# Editing a nanobody against a DUF6894 protein

The target is a DUF6894 domain-containing protein from an unclassified Sphingopyxis.

Target sequence: MGRYFFHTRDGHHEIDEVGVDLPDDAAAGLEAVRYGGSLLADDPHILRHDQLLRVECVDDTGRLLCTLLVTSVDANGNLATLAPGSE

Starting nanobody binder, numbered sequentially along the chain: DVQLVESGGGVVQPGGSLRLSCVASGYTSSIRRMGWYRQAPGKEREKVAHIDSNGNTYYADSAKGRFTISRDESKNTVYLQMNSLRPEDTAAYYCRALTALGGLFYWGQGTLVTVSS

Predicted structure:
């Protein structure tokens, strides 16, 4: 059991000052993915204006365990710009 | 688990104001975002606003300049101040919390807002 912190960048920089208790580092890595997926489901516009979704998982000693990065690309493999009304 | 209870809905004239409240209880330390969604009859549920654990706010385009999300000092109660209400704001308004644990969403049962002349 350890305490892990999930910092996000989705146009804002959100610092996790509370953390959560999880069984181990593997569980924390999965949590980063689940949390990032939930953020995208909640607001797909996070990826507007060439932004990336970034979720960083850090343990209670300050060690960075993993980083989730999510972006979208167009059919040519380039970063898509998702402006309002752009389809 | 987190429980959310909304209040403050009602009937108001166009141009009027309402203040919605949402009280969170249970495992509230897991909450990372709280916000408001609404659903008008026959429409998809849409995000209105949210506030994150650092106090950053987000507003849908339909809400900007008219609605303000805030929370109390305990961070367990979130408010939506709705000003300059229009008939198209008529909907069931739902409080939603996103938690860090499992990325779970919790919903309140909703409060009805009706804007009619």
């Amino acid at each position: 059991m350890g305490r892990y912190f999930f910092h996000t960048r989705d146009g804002h920089h959100e610092i996790d000052e509370v953390g959560v208790d999880l069984p181990d580092d593997a569980a924390a890595g999965l949590e980063a993915v689940r949390y990032g997926g939930s953020l995208l489901a909640d607001d797909p516009h996070i990826l507007r204006h060439d932004q990336l979704l970034r979720v960083e998982c850090v343990d209670d000693t300050g060690r960075l365990l993993c980083t989730l990065l999510v972006t979208s690309v167009d059919a040519n493999g380039n970063l898509a710009t998702l402006a309002p009304g752009s389809e | 688990d987190v429980q959310l209870v909304e209040s403050g809905g009602g009937v108001v004239q166009p141009g009027g104001s309402l203040r919605l409240s949402c009280v969170a209880s249970g495992y509230t330390s897991s909450i990372r975002r709280m916000g408001w969604y609404r659903q008008a009859p026959g429409k998809e549920r849409e995000k209105v606003a949210h506030i994150d654990s650092n106090g950053n706010t987000y507003y849908a385009d339909s809400a900007k300049g008219r609605f303000t999300i805030s929370r109390d000092e305990s961070k367990n109660t979130v408010y939506l101040q709705m000003n300059s209400l229009r008939p198209e704001d008529t909907a069931a308004y739902y409080c939603r919390a996103l938690t860090a644990l499992g990325g779970l969403f919790y919903w309140g049962q909703g409060t009805l807002v009706t804007v009619s002349s």

Every structure and effect on binding here is a computed guess, presumably reasonable but not measured.

## R32F

The binder's Arg32, in CDR1, forms a salt bridge with target Asp16 and rests against target Tyr35. What happens with phenylalanine here?

Result: Predicted binding is greatly reduced, and the starting design remains the reference. The mutant cannot be placed reliably on the target. A neutral ring cannot form the salt bridge, which probably accounts for the loss.

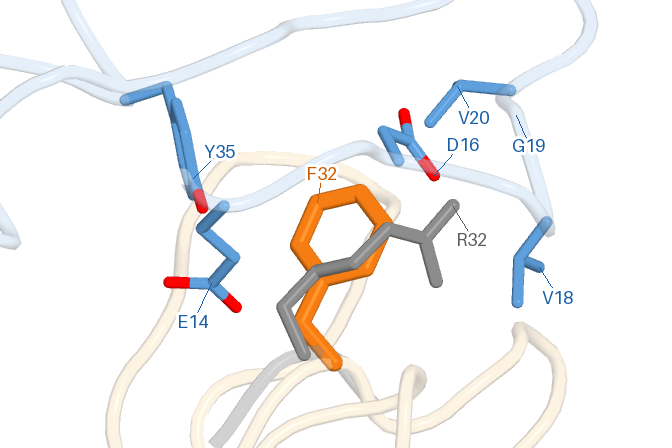
R32F is shown with the old side chain gray, the new one orange, and target residues, including Asp16 and Tyr35, blue. Dashes in these pictures mark polar contacts in a single prediction; the text follows the consensus of the predictions, so the two can differ.

## M34I

The binder's Met34, also in CDR1, makes no consistent target contact. How does isoleucine compare?

Result: Predicted binding is essentially unchanged, and the reference keeps methionine. Isoleucine finds no lasting contact either, which may be why the swap matters little.

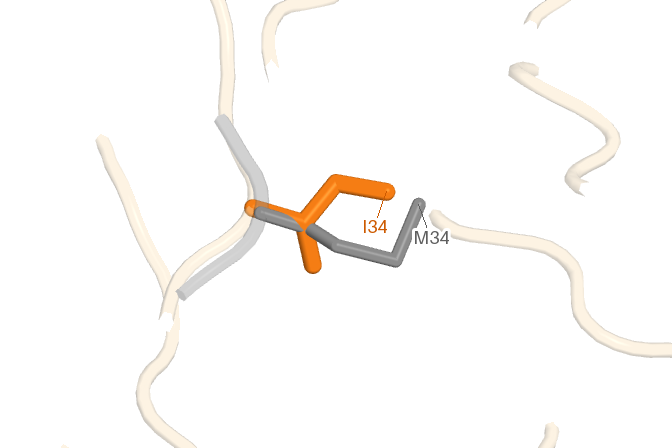
M34I is shown with no target residue near enough to draw.

## L98F and F105Y

In CDR3, the binder's Leu98 lies against target Tyr35 and Leu39, and its Phe105 against target Ser38 and Asp42. What do phenylalanine at 98 and tyrosine at 105 do together?

Result: The pair leaves predicted binding about the same and is not kept. Binder Phe98 and Tyr37 now press against target Asp42, while binder Tyr105 has no stable contact and Gly103 loses its backbone hydrogen bond to target Ser38. Gains and losses may roughly cancel.

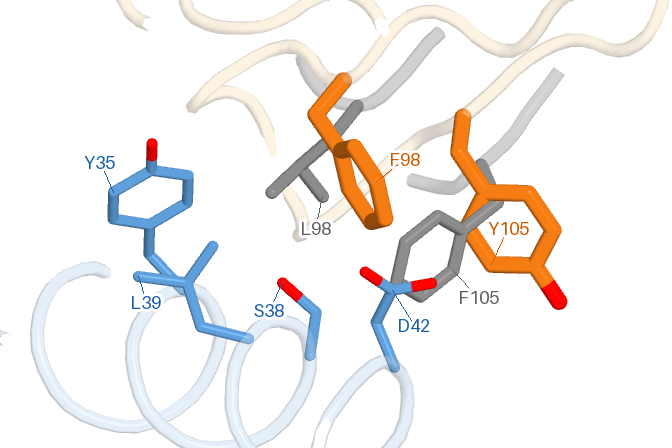
L98F and F105Y appear beside target Tyr35, Ser38, Leu39 and Asp42.

## N54F

The binder's Asn54, in CDR2, touches target Glu14 and Ile15 and hydrogen-bonds to the Ile15 backbone. How does phenylalanine fare in its place?

Result: Predicted binding is reduced, so the reference stands. No dependable binding arrangement emerges. The ring may be too bulky beside this target loop, and it lacks asparagine's hydrogen-bonding amide.

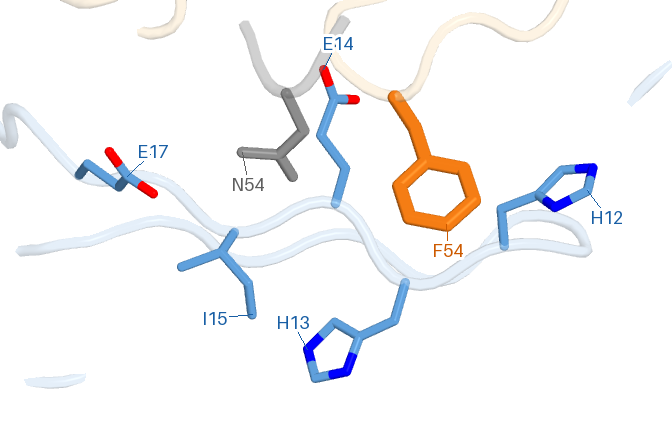
N54F is shown with target His12, His13, Glu14, Ile15 and Glu17.

## L98D

The binder's Leu98 meets Tyr35 and Leu39 on a target helix. What follows if it becomes aspartate?

Result: The edit reduces predicted binding and is dropped. The mutant's placement is uncertain. Since phenylalanine is tolerated here alongside F105Y, the likely problem is burying a charge against hydrophobic side chains.

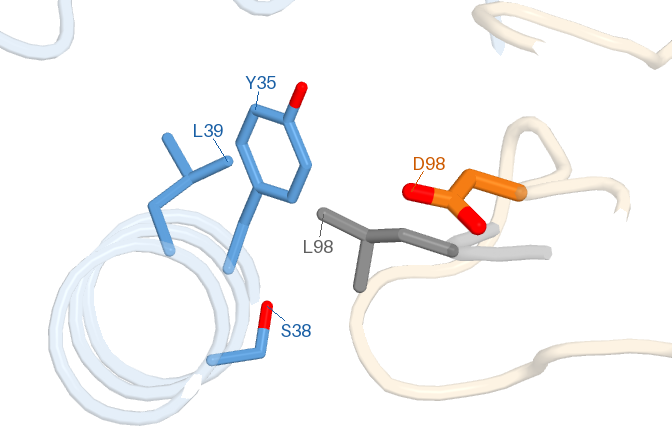
L98D appears with target Tyr35, Ser38 and Leu39.

## N54S and Y58E

In CDR2, the binder's Asn54 contacts target Glu14 and Ile15, while its Tyr58 only grazes target Asp43. What is the effect of serine at 54 with glutamate at 58?

Result: Predicted binding is improved, and this mutant becomes the reference. Binder Ser54 still touches target Glu14 and bonds to the Ile15 backbone, while binder Glu58 rests against target His12 and hydrogen-bonds to it. The binder's Arg33 trades a salt bridge with target Glu14 for one with Asp42, and its Lys47 gains a hydrogen bond to that aspartate's backbone. The added polar contacts plausibly help, but neither edit can be credited alone.

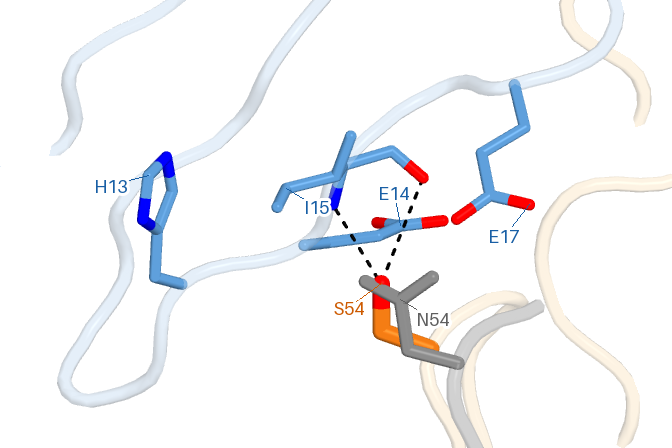
N54S is shown with target His13, Glu14, Ile15 and Glu17.

## N56V

The binder's Asn56, in CDR2, leans on target His12. What does valine do here?

Result: Predicted binding is sharply reduced, and Asn56 stays. The modelled complex is too uncertain to read contacts from. A branched, nonpolar side chain may suit this polar target loop poorly, or may distort the CDR2 turn.

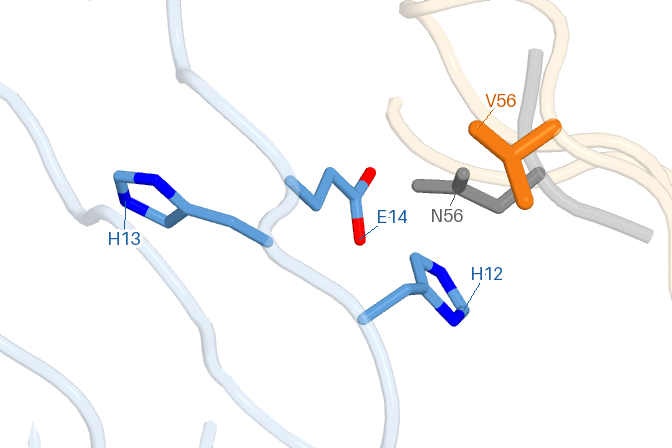
N56V appears beside target His12, His13 and Glu14.

## S54Y

The binder's Ser54 touches target Glu14 and hydrogen-bonds to the Ile15 backbone. How does tyrosine compare?

Result: Tyrosine greatly reduces predicted binding, so serine is retained. There is no trustworthy placement for the mutant. Together with N54F, this suggests that the site accommodates small polar residues better than aromatic rings.

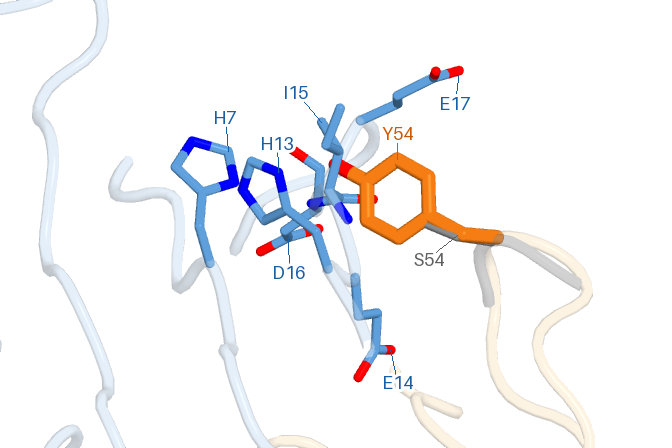
S54Y is laid onto the reference's pose, with target residues including Glu14, Ile15 and Asp16.

## L101F

The binder's Leu101, in CDR3, only brushes target Val20, Leu22 and Glu31. What happens with the larger phenylalanine?

Result: Predicted binding is reduced, and Leu101 remains. The ring settles against target Val20 and Leu22, but target Asp42 loses its salt bridge with binder Arg33 and its backbone hydrogen bond with binder Lys47. Closer local packing may come at the cost of fit elsewhere.

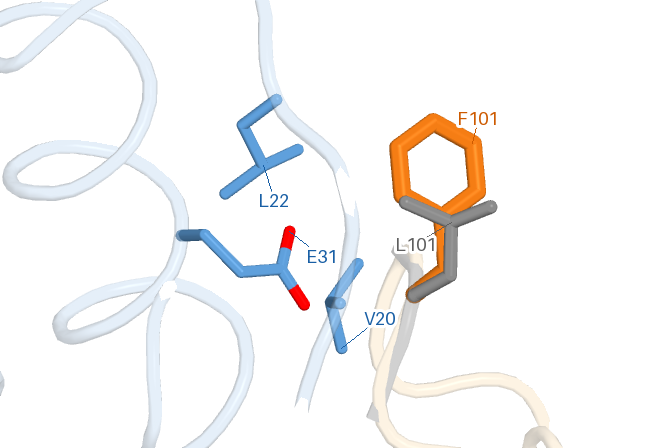
L101F is shown with target Val20, Leu22 and Glu31.

## R32H

In the reference, binder Arg32 pairs with target Asp16, hydrogen-bonds to the Gly19 backbone and lies against Tyr35. What does histidine do in this position?

Result: Predicted binding is strongly reduced, and arginine stays. The prediction gives no reliable complex. Histidine is shorter and mostly uncharged, so, like phenylalanine, it probably cannot sustain the salt bridge.

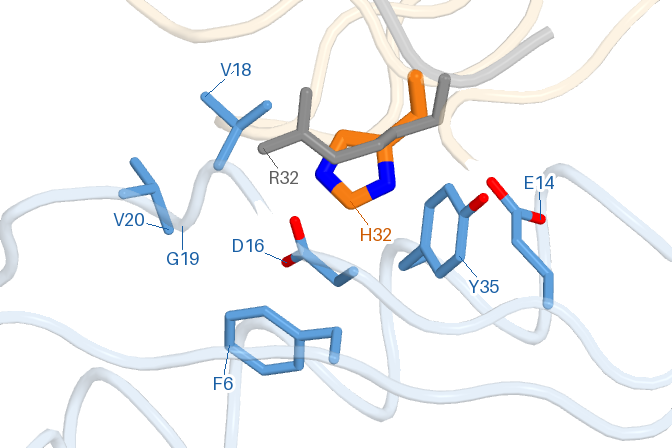
R32H appears among target residues including Asp16, Gly19 and Tyr35.

## R32K and T99L

Binder Arg32 engages target Asp16, Gly19 and Tyr35, while binder Thr99, in CDR3, scarcely reaches that tyrosine. How do lysine at 32 and leucine at 99 fare together?

Result: Predicted binding is effectively unchanged, and neither edit is carried forward. Binder Lys32 forms salt bridges with target Glu14 and Asp16, bonds to the Phe6 backbone and touches Tyr35. Binder Leu99 has no persistent contact.

Elsewhere, binder Ser29 meets target Val20 and binder Arg33 pairs with target Asp43. The binder's Lys47 loses its bonds to target Asp42, and its Asp52 no longer sits near the like charge of target Glu14. Keeping a positive charge at 32 likely explains the tolerance, though the paired edit leaves some doubt.

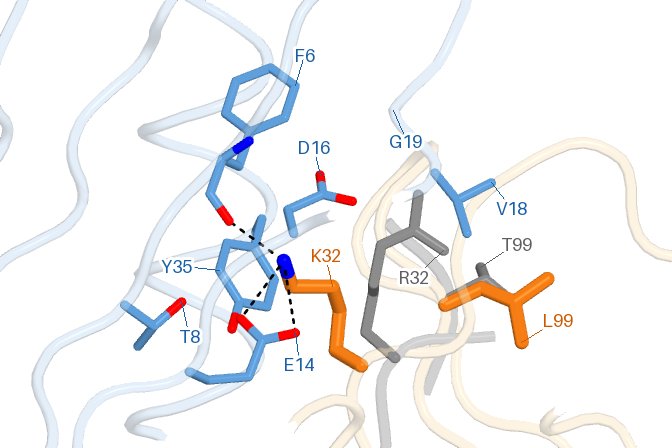
R32K and T99L are shown with target residues including Phe6, Glu14, Asp16 and Tyr35.

## A100L

The binder's Ala100, in CDR3, makes only glancing contact with target Val20, Glu31 and Tyr35. What follows if it becomes leucine?

Result: Predicted binding is greatly improved, making this mutant the reference. Leu100 nestles among target Phe6, Val20, Glu31 and Tyr35. The binder's neighboring Leu101 now rests on target Val20 and Leu22, and its backbone hydrogen-bonds to target Glu31. Leucine appears to fill a largely hydrophobic hollow between the target's strands and helix, seating the loop more closely.

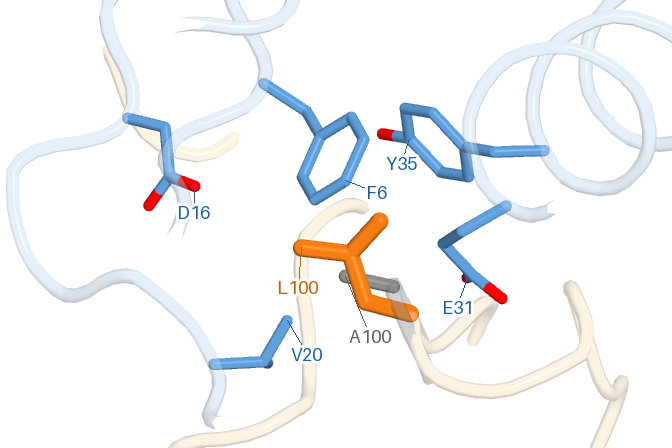
A100L appears with target Phe6, Asp16, Val20, Glu31 and Tyr35.

## R33N

The binder's Arg33, in CDR1, forms a salt bridge with target Asp10 and touches Leu39. What is the effect of asparagine?

Result: The edit markedly reduces predicted binding and is discarded. Asn33 merely skims target Asp42. It presumably lacks both the reach and the charge to engage this acidic patch.

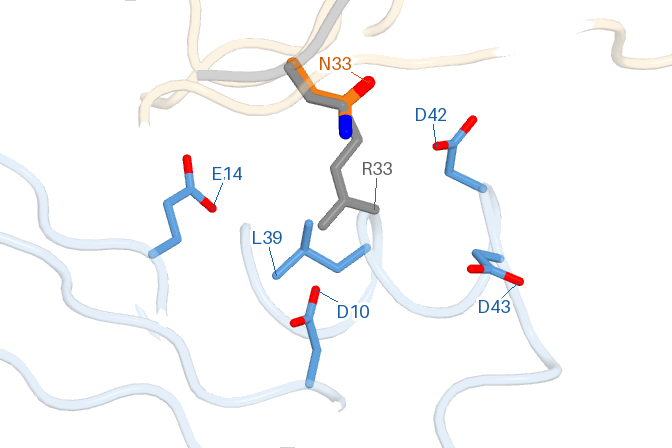
R33N is shown with target Asp10, Glu14, Leu39, Asp42 and Asp43.

## G103L

The binder's Gly103, in CDR3, hydrogen-bonds through its backbone to target Ser38. What happens when it takes on a leucine side chain?

Result: Predicted binding is about the same, so the reference keeps glycine. Leu103 has no consistent target contact, but binder Leu104 now lies against target Ser38, perhaps offsetting the lost bond.

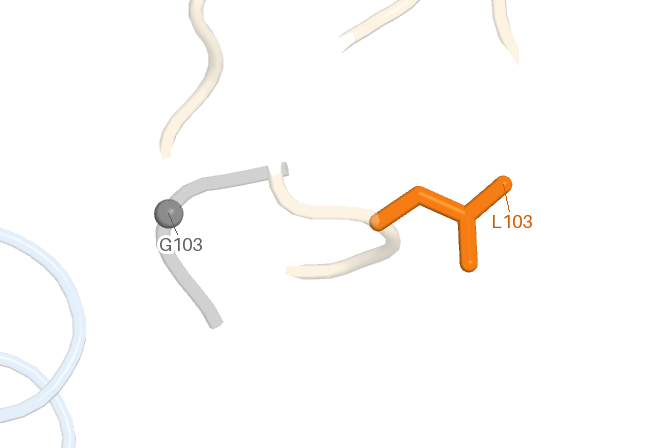
G103L is shown with the reference binder laid onto the mutant's pose and no target residue near enough to draw.

## L104K

In the reference, the binder's Leu104, in CDR3, has no lasting contact with the target. How does lysine compare?

Result: Lysine improves predicted binding, and the mutant becomes the reference. Lys104 has no stable target contact either, so contacts do not explain the gain. Long-range attraction to the acidic target is one possibility.

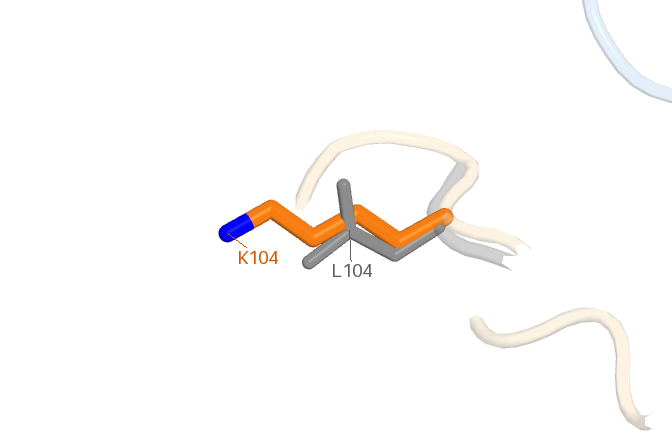
L104K appears without target residues, as none is close enough to draw.

## L100F

The binder's Leu100 sits among target Phe6, Val20, Glu31 and Tyr35. What does phenylalanine do here?

Result: Predicted binding is greatly reduced, and Leu100 stays. The ring touches the same target residues, but packing is lost between binder Arg32 and target Asp16, and between binder Leu98 and target Ser38. The hollow seems to select for size and shape: alanine underfills it, while a rigid ring may push neighbors out of place.

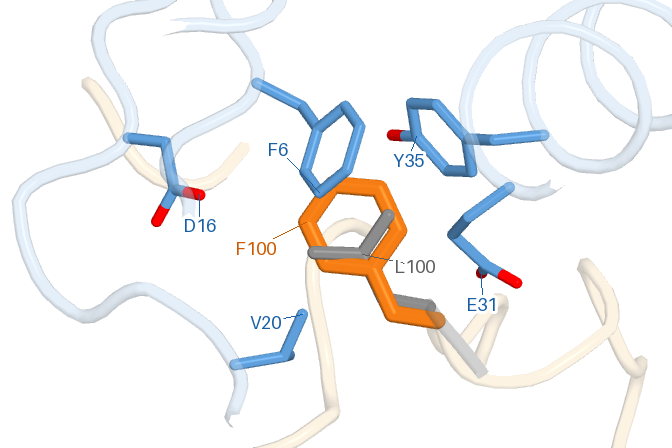
L100F is shown with target Phe6, Asp16, Val20, Glu31 and Tyr35.

## The final design: N54S, Y58E, A100L and L104K

The best design overall carries these four edits. Its predicted binding is greatly improved over the start, and its interface is modelled with confidence.

Final sequence: DVQLVESGGGVVQPGGSLRLSCVASGYTSSIRRMGWYRQAPGKEREKVAHIDSSGNTEYADSAKGRFTISRDESKNTVYLQMNSLRPEDTAAYYCRALTLLGGKFYWGQGTLVTVSS

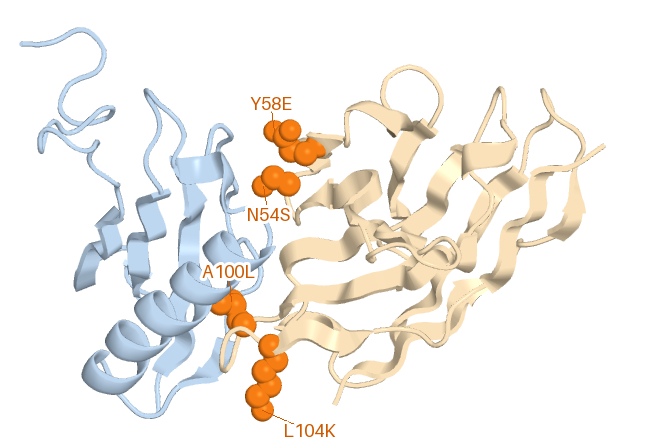
The whole final complex is shown with the target pale blue, the binder pale orange, and side chains that differ from the start as orange spheres.

## What this target wants from a binder

The predictions favor long, positive side chains facing the target's acidic residues. Binder Arg32 pairs with target Asp16, binder Arg33 with target Asp10 and Asp42, and binder Lys47 and Arg96 with target Asp42, which also hydrogen-bonds to binder Tyr37.

In CDR3, they favor leucine at 100, against target Phe6, Val20, Glu31 and Tyr35. Binder Leu98, Leu101 and Phe105 extend the packing, while the binder backbone from 101 to 103 hydrogen-bonds to target Glu31 and Ser38. Lysine is preferred to leucine at binder position 104, despite having no steady partner.

In CDR2, they favor polar residues along the target loop from His12 to Ile15: binder Ser53, Asn56, and the jointly introduced Ser54 and Glu58.

The binder changes predicted to do harm are removing the positive charge at 32 or 33, adding an aromatic ring at 54, 100 or 101, and placing valine at 56 or aspartate at 98.